# Shaping a nanobody against a DUF1874 protein

The target is a DUF1874 domain-containing protein from Bacillales: MKLALLNSLVMTGAGSYRAKELTLMEAKCLVRAYARVGDVESYIGHASTAIFLSSLLGIPVTVNRQRFRQHRNQPVVCFKLYDRVPEHKELHVQDLKTSAYAFFLLQKIE

The starting nanobody, numbered sequentially along its chain: QVQLQESGGGLVQAGGSLRLSCAASGSISSTYLVGWYRQAPGKQRELVAVILRKFTDYADSVKGRFTISRDNAKNTVYLQMDSLRPEDTAVYYCNAHDVYGDLPEYWGQGTQVTVSS

Predicted starting complex, target first:
């Protein structure tokens, strides 16, 4: 099953979930491994976030505004940005401390 | 259910090498995210190396000196530690997480590495 990449920590359906915070090292390793074989699906809705994540994770992240619904046993990596970005400012990796964002592995247990 | 056992720790002089092993009692597939963490006395546990399939990453403090690898036939993940320094002294833990499953992550009991000057 393909790994889904989201820009929020969110349950997309009823059920029981487990979330584990990932270090950047873990998130990069996980996402790059799936991207190598074409098994990453982006659900990132904004181009600025997609560009930032492409740089941060070292893989191409596309814009996709389609609705996502997590299936049982589907791996989901959630990106959470705690700082707000002005509408016209391009977000670069060097502009943010690592404490300004987090990654989570979200699993649907039910 | 997976159980992890670390081995290969010990006492070594600075500049020396050690190879740590993390052997799994159950099958760990190439879809497990496996990491080596270390914890020195009085410090927080830190991730030093991670592997999924053939992809790896390292903490800056160990990059170029440590190498993580996996032998799927032996159900074992290794950490080759070269050019060891006294600041590498810590208990080293392996951690495995199945990113496909709804199973919890697994931790080993740890192995002590001591680097004398």
């Amino acid at each position: 099953m393909k790994l889904a990449l989201l820009n929020s920590l969110v349950m997309t359906g009823a059920g029981s979930y487990r979330a584990k915070e990932l270090t950047l090292m873990e998130a990069k390793c996980l996402v790059r491994a799936y991207a190598r074989v074409g098994d990453v699906e982006s659900y990132i809705g904004h181009a600025s976030t997609a560009i930032f994540l492409s740089s941060l994770l070292g893989i191409p992240v596309t814009v996709n505004r389609q609705r996502f619904r997590q299936h049982r046993n589907q791996p989901v990596v959630c990106f959470k940005l705690y700082d707000r970005v002005p509408e016209h400012k391009e977000l670069h990796v060097q502009d943010l401390k690592t404490s300004a964002y987090a990654f989570f592995l979200l699993q649907k247990i039910e | 259910q997976v159980q992890l056992q670390e081995s290969g720790g010990g006492l070594v002089q600075a500049g020396g090498s050690l190879r740590l092993s993390c052997a799994a009692s159950g099958s760990i597939s190439s879809t497990y995210l496996v990491g080596w963490y270390r914890q020195a006395p009085g410090k927080q546990r830190e991730l030093v190396a991670v592997i999924l399939r053939k992809f790896t990453d390292y903490a800056d403090s160990v990059k170029g000196r440590f190498t993580i690898s996996r032998d799927n036939a032996k159900n074992t993940v290794y950490l080759q530690m070269d050019s060891l320094r006294p600041e590498d002294t810590a208990v080293y833990y392996c951690n495995a997480h199945d990113v496909y499953g709804d199973l919890p992550e697994y931790w080993g009991q740890g192995t002590q590495v001591t680097v004398s000057s």

All structures and binding outcomes here are computed, and none is backed by experiment.

## The CDR2 and CDR3 loops

Round 1. How does F55Y alter the way the binder recognises the target?

Prediction: Recognition worsens sharply. The binder's Phe55, in CDR2, rests against the target's helical Arg32, Ala33 and Arg36. Tyrosine yields no reliable pose, suggesting that this patch accommodates an added hydroxyl poorly.

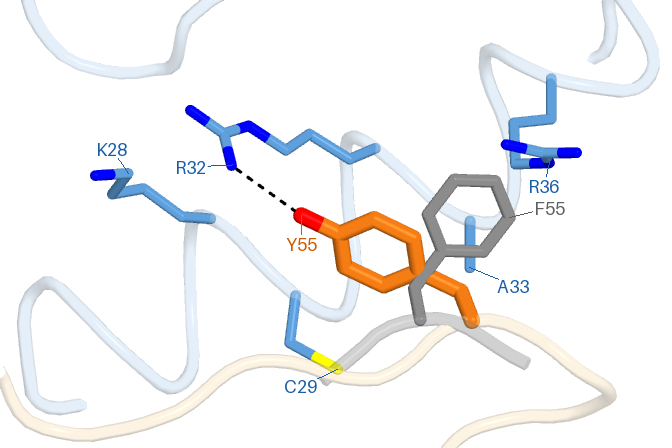
F55Y, with the old side chain gray, the new one orange, and target residues including Arg32, Ala33 and Arg36 blue. Throughout, dashed lines are the polar contacts of just the one model drawn; only those that persist from model to model count as bonds in the text.

Round 2. Does D57M make the binder stick better?

Prediction: No, it makes binding far worse. CDR2's Asp57 touches target Met25 and forms a salt bridge with Lys28. Longer, uncharged methionine leaves no dependable complex, so size and charge are both possible causes.

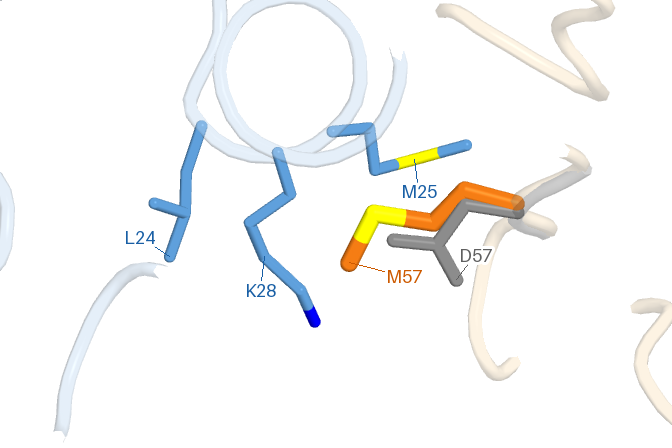
D57M laid onto the earlier pose, beside target Met25 and Lys28.

Round 3. Does D102W damage binding?

Prediction: It doesn't; binding is stable. In CDR3, tryptophan trades aspartate's salt bridge to target Arg72 for packing there and a hydrogen bond to Asn73, which may compensate. The backbone bond to target Arg18 survives. Ties are not carried forward, so the starting design remains the incumbent, the best so far.

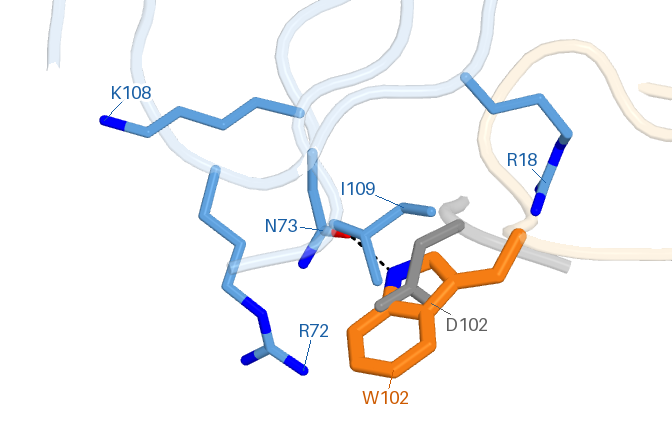
D102W with target Arg18, Arg72, Asn73 and Ile109.

Round 4. Should the T56N variant bind worse than the incumbent?

Prediction: No, about the same. Either small polar residue in this CDR2 position only grazes target Cys29. Neighbouring binder Asp57 loses touch with target Met25 at no evident cost.

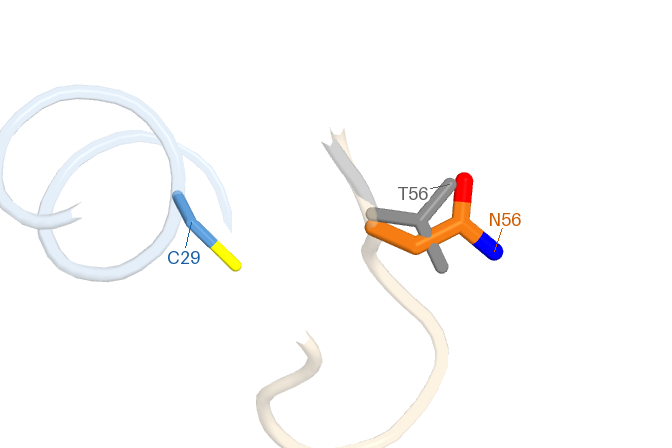
T56N near target Cys29.

Round 5. Does the V99Y variant lose affinity?

Prediction: Yes, a great deal. CDR3's Val99 nestles against target Leu30 and Leu105. With tyrosine, no trustworthy pose emerges, probably because the ring is too large for this hydrophobic spot.

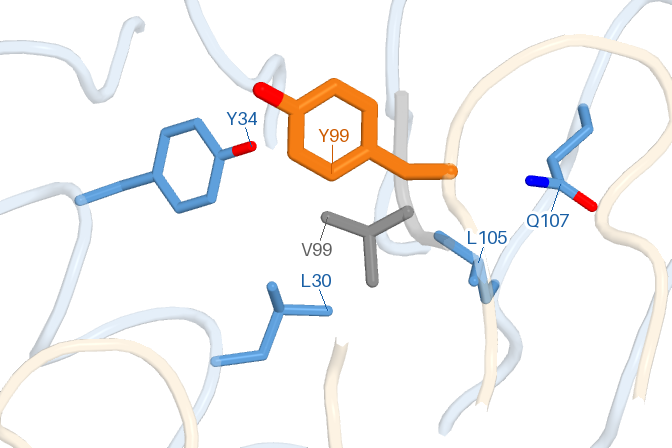
V99Y laid onto the earlier pose, with target Leu30, Tyr34 and Leu105.

Round 6. Is V50I a gain-of-affinity swap?

Prediction: No, affinity is essentially unchanged. CDR2's Val50 meets target Met25 and Cys29, and isoleucine's extra carbon extends that reach to Glu26. Meanwhile, binder Leu47 loses contact with target Thr23.

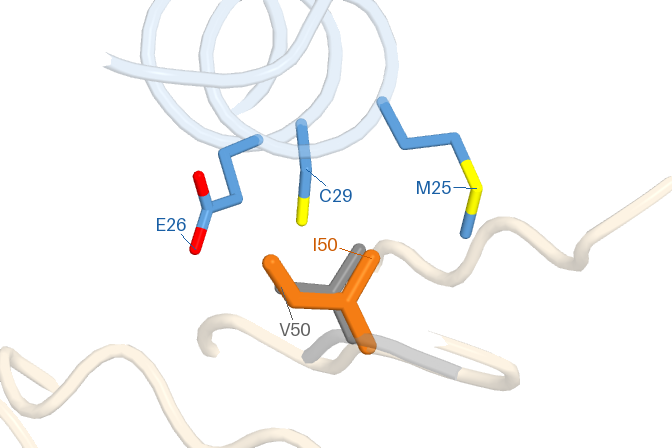
V50I with target Met25, Glu26 and Cys29.

Round 7. How does H97V alter recognition?

Prediction: Recognition improves greatly, and this variant becomes the incumbent. CDR3's His97 lies against target Leu105, whereas valine leans on Lys20. Binder Val99 shifts from target Leu105 to Pro75, and binder Leu33 leaves target Cys29. A compact hydrophobic side chain may suit the lysine's hydrocarbon stem and let the loop settle better.

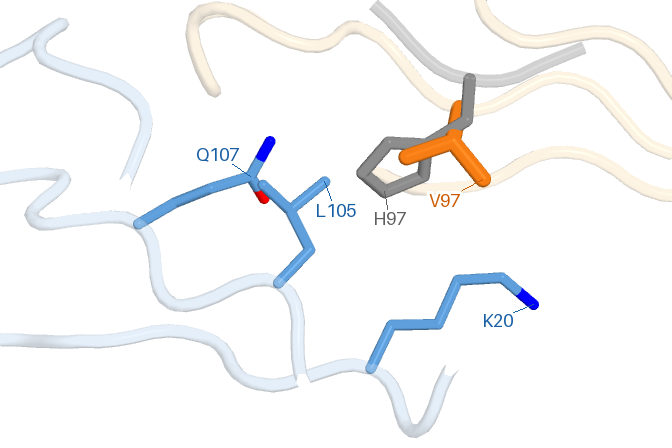
H97V with target Lys20, Leu105 and Gln107.

Round 8. Does L103P help the binder hold on?

Prediction: No, binding stays roughly where it was. CDR3's Leu103 makes a backbone hydrogen bond to target Arg18, which proline, lacking an amide hydrogen, merely brushes. Gains elsewhere, including a bond from binder Gly101 to target Gln107, may offset this.

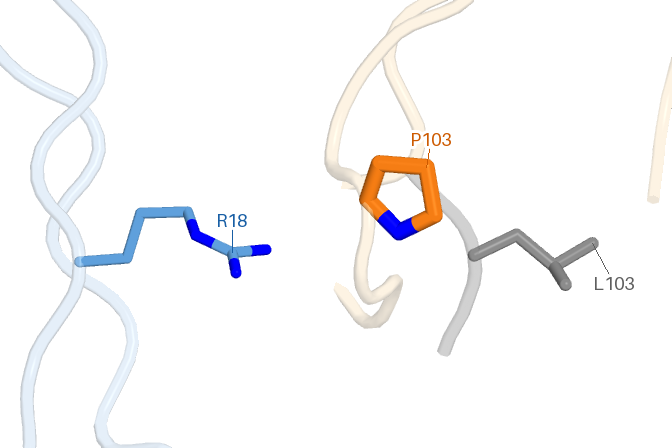
L103P near target Arg18, with the old binder laid onto the new pose.

Round 9. Does L52W harm binding?

Prediction: It doesn't; binding holds steady. CDR2's Leu52 covers target Leu30 and Ala33, and tryptophan also reaches Tyr34 as binder Val99 lets go of it. There appears to be room for bulk here, but no reward.

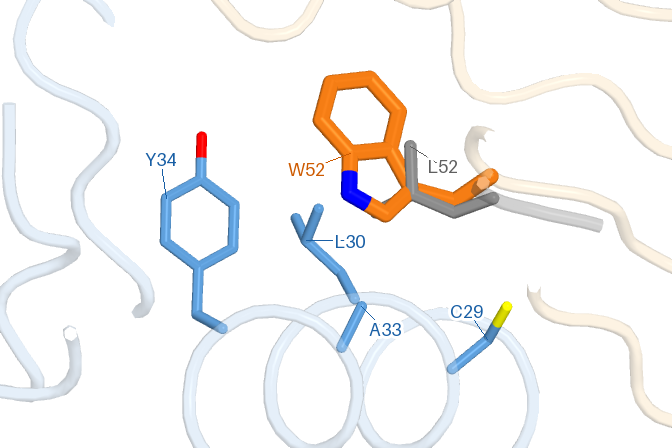
L52W with target Leu30, Ala33 and Tyr34.

## Around target Lys20 and Glu26

Round 10. Should the N95G variant bind worse than the incumbent?

Prediction: Yes, far worse. Asn95, at the base of CDR3, scarcely meets target Lys20 and Glu26, yet glycine gives no reliable pose. The contacts don't explain this; perhaps asparagine supports the loop's shape.

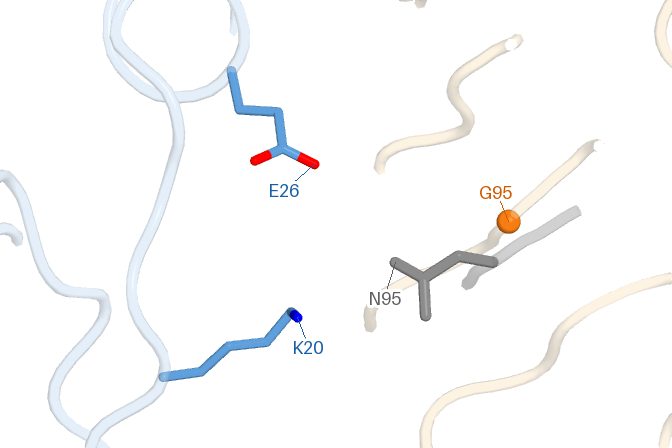
N95G near target Lys20 and Glu26.

Round 11. Does the L33K variant lose affinity?

Prediction: Yes, the loss is large. CDR1's Leu33 sits against target Glu26. Lysine could in principle pair with that acid, but no convincing complex results. Burying a charge here may cost more than pairing returns.

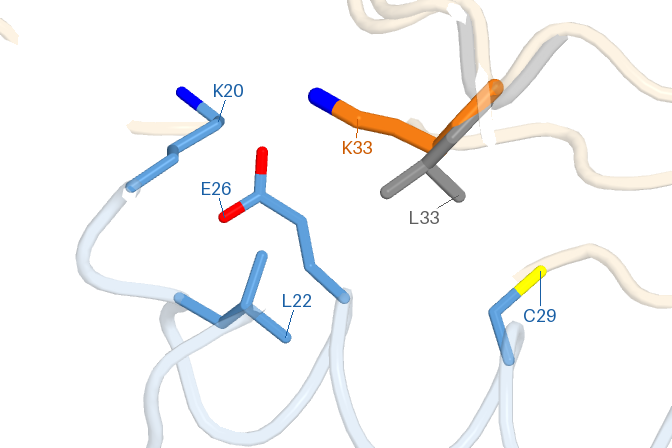
L33K laid onto the earlier pose, with target Lys20, Leu22 and Glu26.

Round 12. Is N95T a gain-of-affinity swap?

Prediction: No, it reduces affinity. Threonine loses asparagine's faint contacts with target Lys20 and Glu26, and other CDR3 contacts rearrange, with binder Val99 moving from target Pro75 to Leu105. This again suggests a structural role for Asn95.

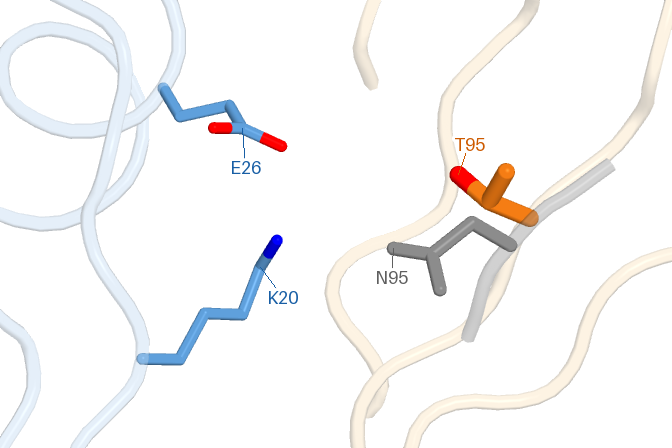
N95T near target Lys20 and Glu26.

## Along CDR3 and the end of CDR2

Round 13. How does P104Y alter recognition?

Prediction: Recognition is about the same. Both rings only skim target Arg18. Elsewhere in CDR3, Leu103 gains packing against target Arg18 and Ala19, while binder Asp98 loses its backbone bond to target Gln107.

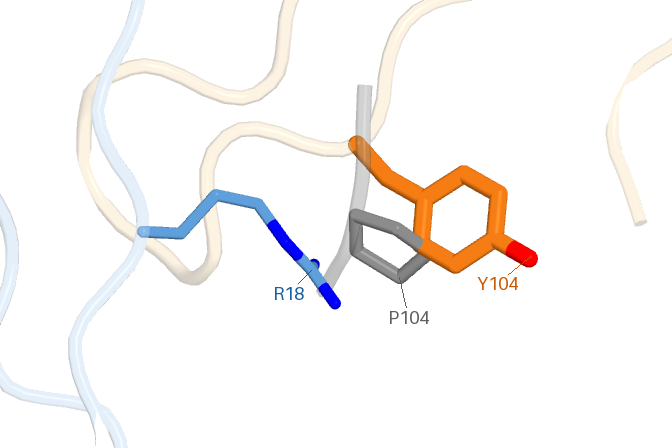
P104Y near target Arg18.

Round 14. Does Y100E make the binder stick better?

Prediction: Yes, it improves binding, and joins H97V in the incumbent. Before the swap, CDR3's Tyr100 lies against only target Pro75. Glutamate also reaches target Met1 and Tyr34, hydrogen bonding to the latter, and binder Gly101 gains a backbone bond to target Gln107, although two other CDR3 backbone bonds go. A slimmer, flexible side chain may fit here more easily than a ring.

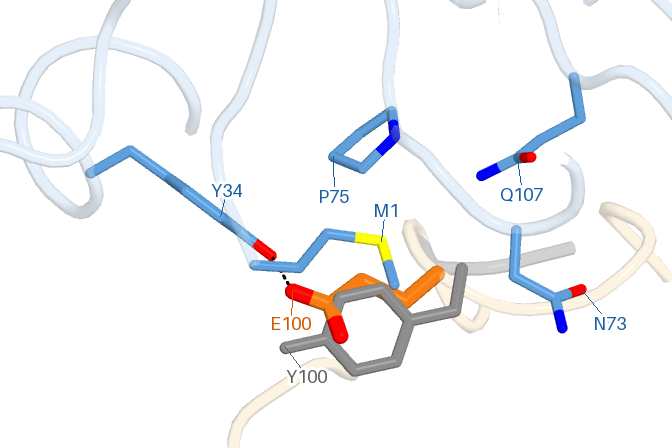
Y100E with target Met1, Tyr34 and Pro75.

Round 15. Does D57Y damage binding?

Prediction: It does; binding suffers. The binder adopts a different pose, in which Tyr57 meets target Leu30, Tyr34 and Leu105, and the salt bridge to target Lys28 is gone. Like methionine, tyrosine may be too big for the original arrangement.

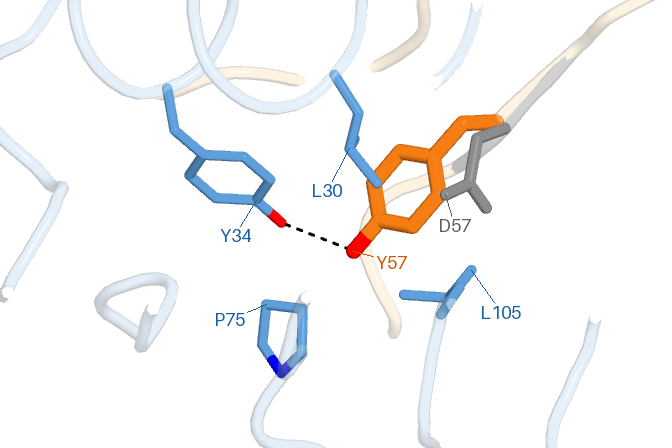
D57Y with target Leu30, Tyr34 and Leu105, the old binder laid onto the new pose.

Round 16. Should the E100M variant bind worse than the incumbent?

Prediction: No, about the same. Methionine keeps target Pro75 but loses Met1 and Tyr34, hydrogen bond included. Glutamate's advantage over tyrosine therefore seems to owe more to shape or flexibility than to charge or that bond.

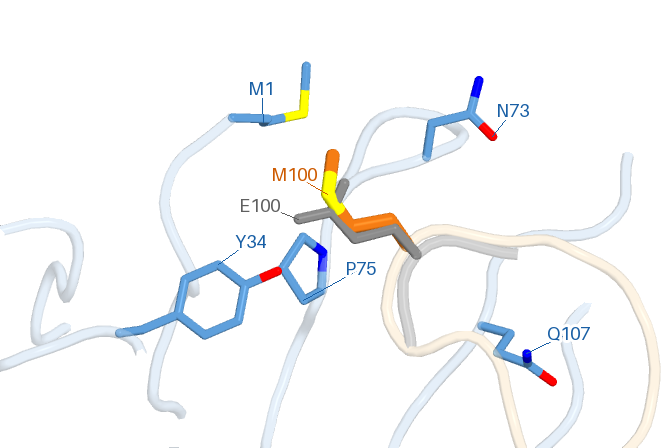
E100M with target Met1, Tyr34 and Pro75.

Round 17. Does the Y58I variant lose affinity?

Prediction: No, affinity is preserved. Either side chain at this CDR2 position makes only glancing contact with target Met25. Binder Ala59 now meets that methionine and some CDR3 contacts shuffle, with little net effect.

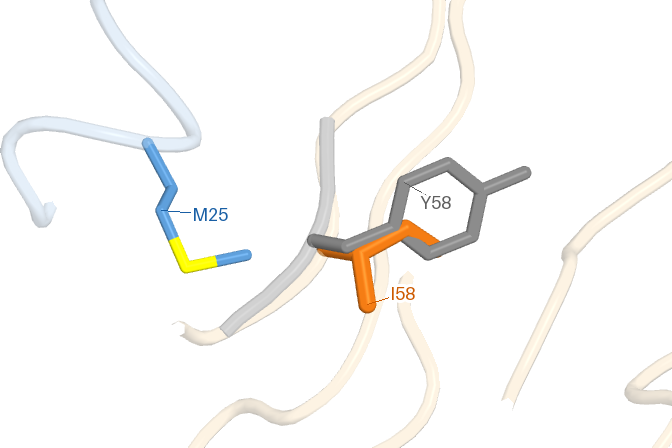
Y58I near target Met25.

Round 18. Is D57S a gain-of-affinity swap?

Prediction: No, affinity is about unchanged. The pose differs, and serine hydrogen bonds to target Tyr34 in place of aspartate's pairing with Lys28. The salt bridge thus appears dispensable when a small polar residue finds another arrangement.

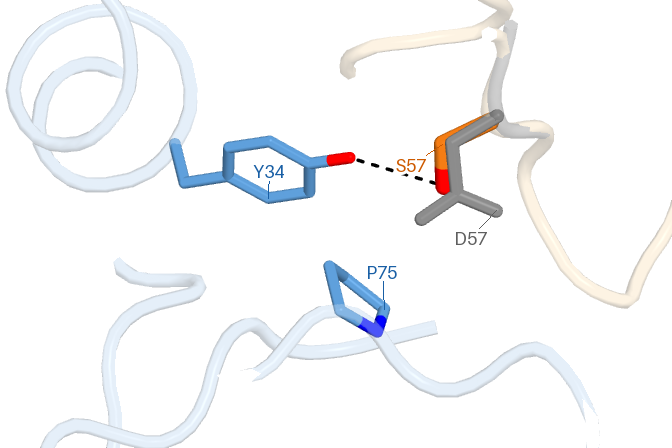
D57S with target Tyr34 and Pro75, the old binder laid onto the new pose.

Round 19. How does D98N alter recognition?

Prediction: Recognition improves, and the swap is kept. CDR3's Asp98 has no lasting target contact, and asparagine hardly reaches target Gln107, so direct contacts explain little. Removing the charge may help the neighbours settle: binder Val97 gains target Leu105 and binder Val99 gains target Pro75, though a few other contacts lapse.

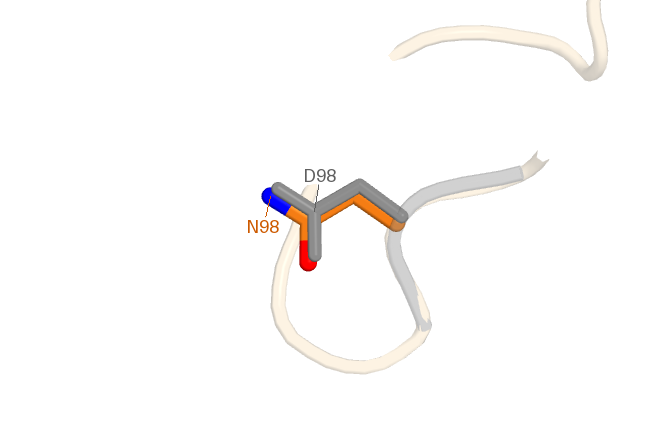
D98N, with no target residue close enough to be drawn.

## The whole interface

The best design carries H97V, D98N and Y100E, all in CDR3, and is predicted to bind far better than the starting nanobody, with a confidently modelled interface.

Its sequence: QVQLQESGGGLVQAGGSLRLSCAASGSISSTYLVGWYRQAPGKQRELVAVILRKFTDYADSVKGRFTISRDNAKNTVYLQMDSLRPEDTAVYYCNAVNVEGDLPEYWGQGTQVTVSS

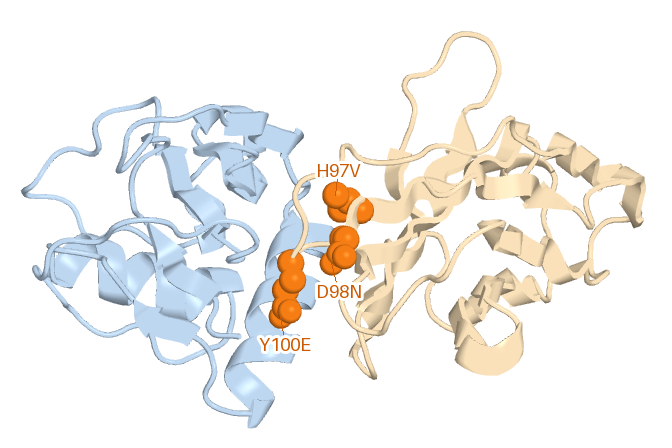
The final complex, with the target pale blue, the binder pale orange and the swapped side chains as orange spheres.

Against the target's helical face, the predictions favor hydrophobic side chains at binder Leu33, Leu47, Val50, Leu52 and Phe55, with room for larger ones at 50 and 52. Binder Tyr37 adds a hydrogen bond to target Glu26. Binder position 57 does best small and polar, and of the residues tried only aspartate holds the original pose, paired with target Lys28.

In CDR3, they favor compact valines at 97 and 99 against target Lys20, Leu30 and Leu105, asparagines at binder 95 and 98, and a flexible glutamate or methionine at 100 beside target Pro75. Backbone bonds to target Arg18 and Gln107 complete the modelled interface, along with salt bridges from binder Asp102 and Glu105 to target Arg72 and Lys20, respectively.

The binder changes they disfavor are tyrosine at 55 or 99, lysine at 33, bulky residues at 57, and glycine or threonine at 95, even though that position hardly meets the target.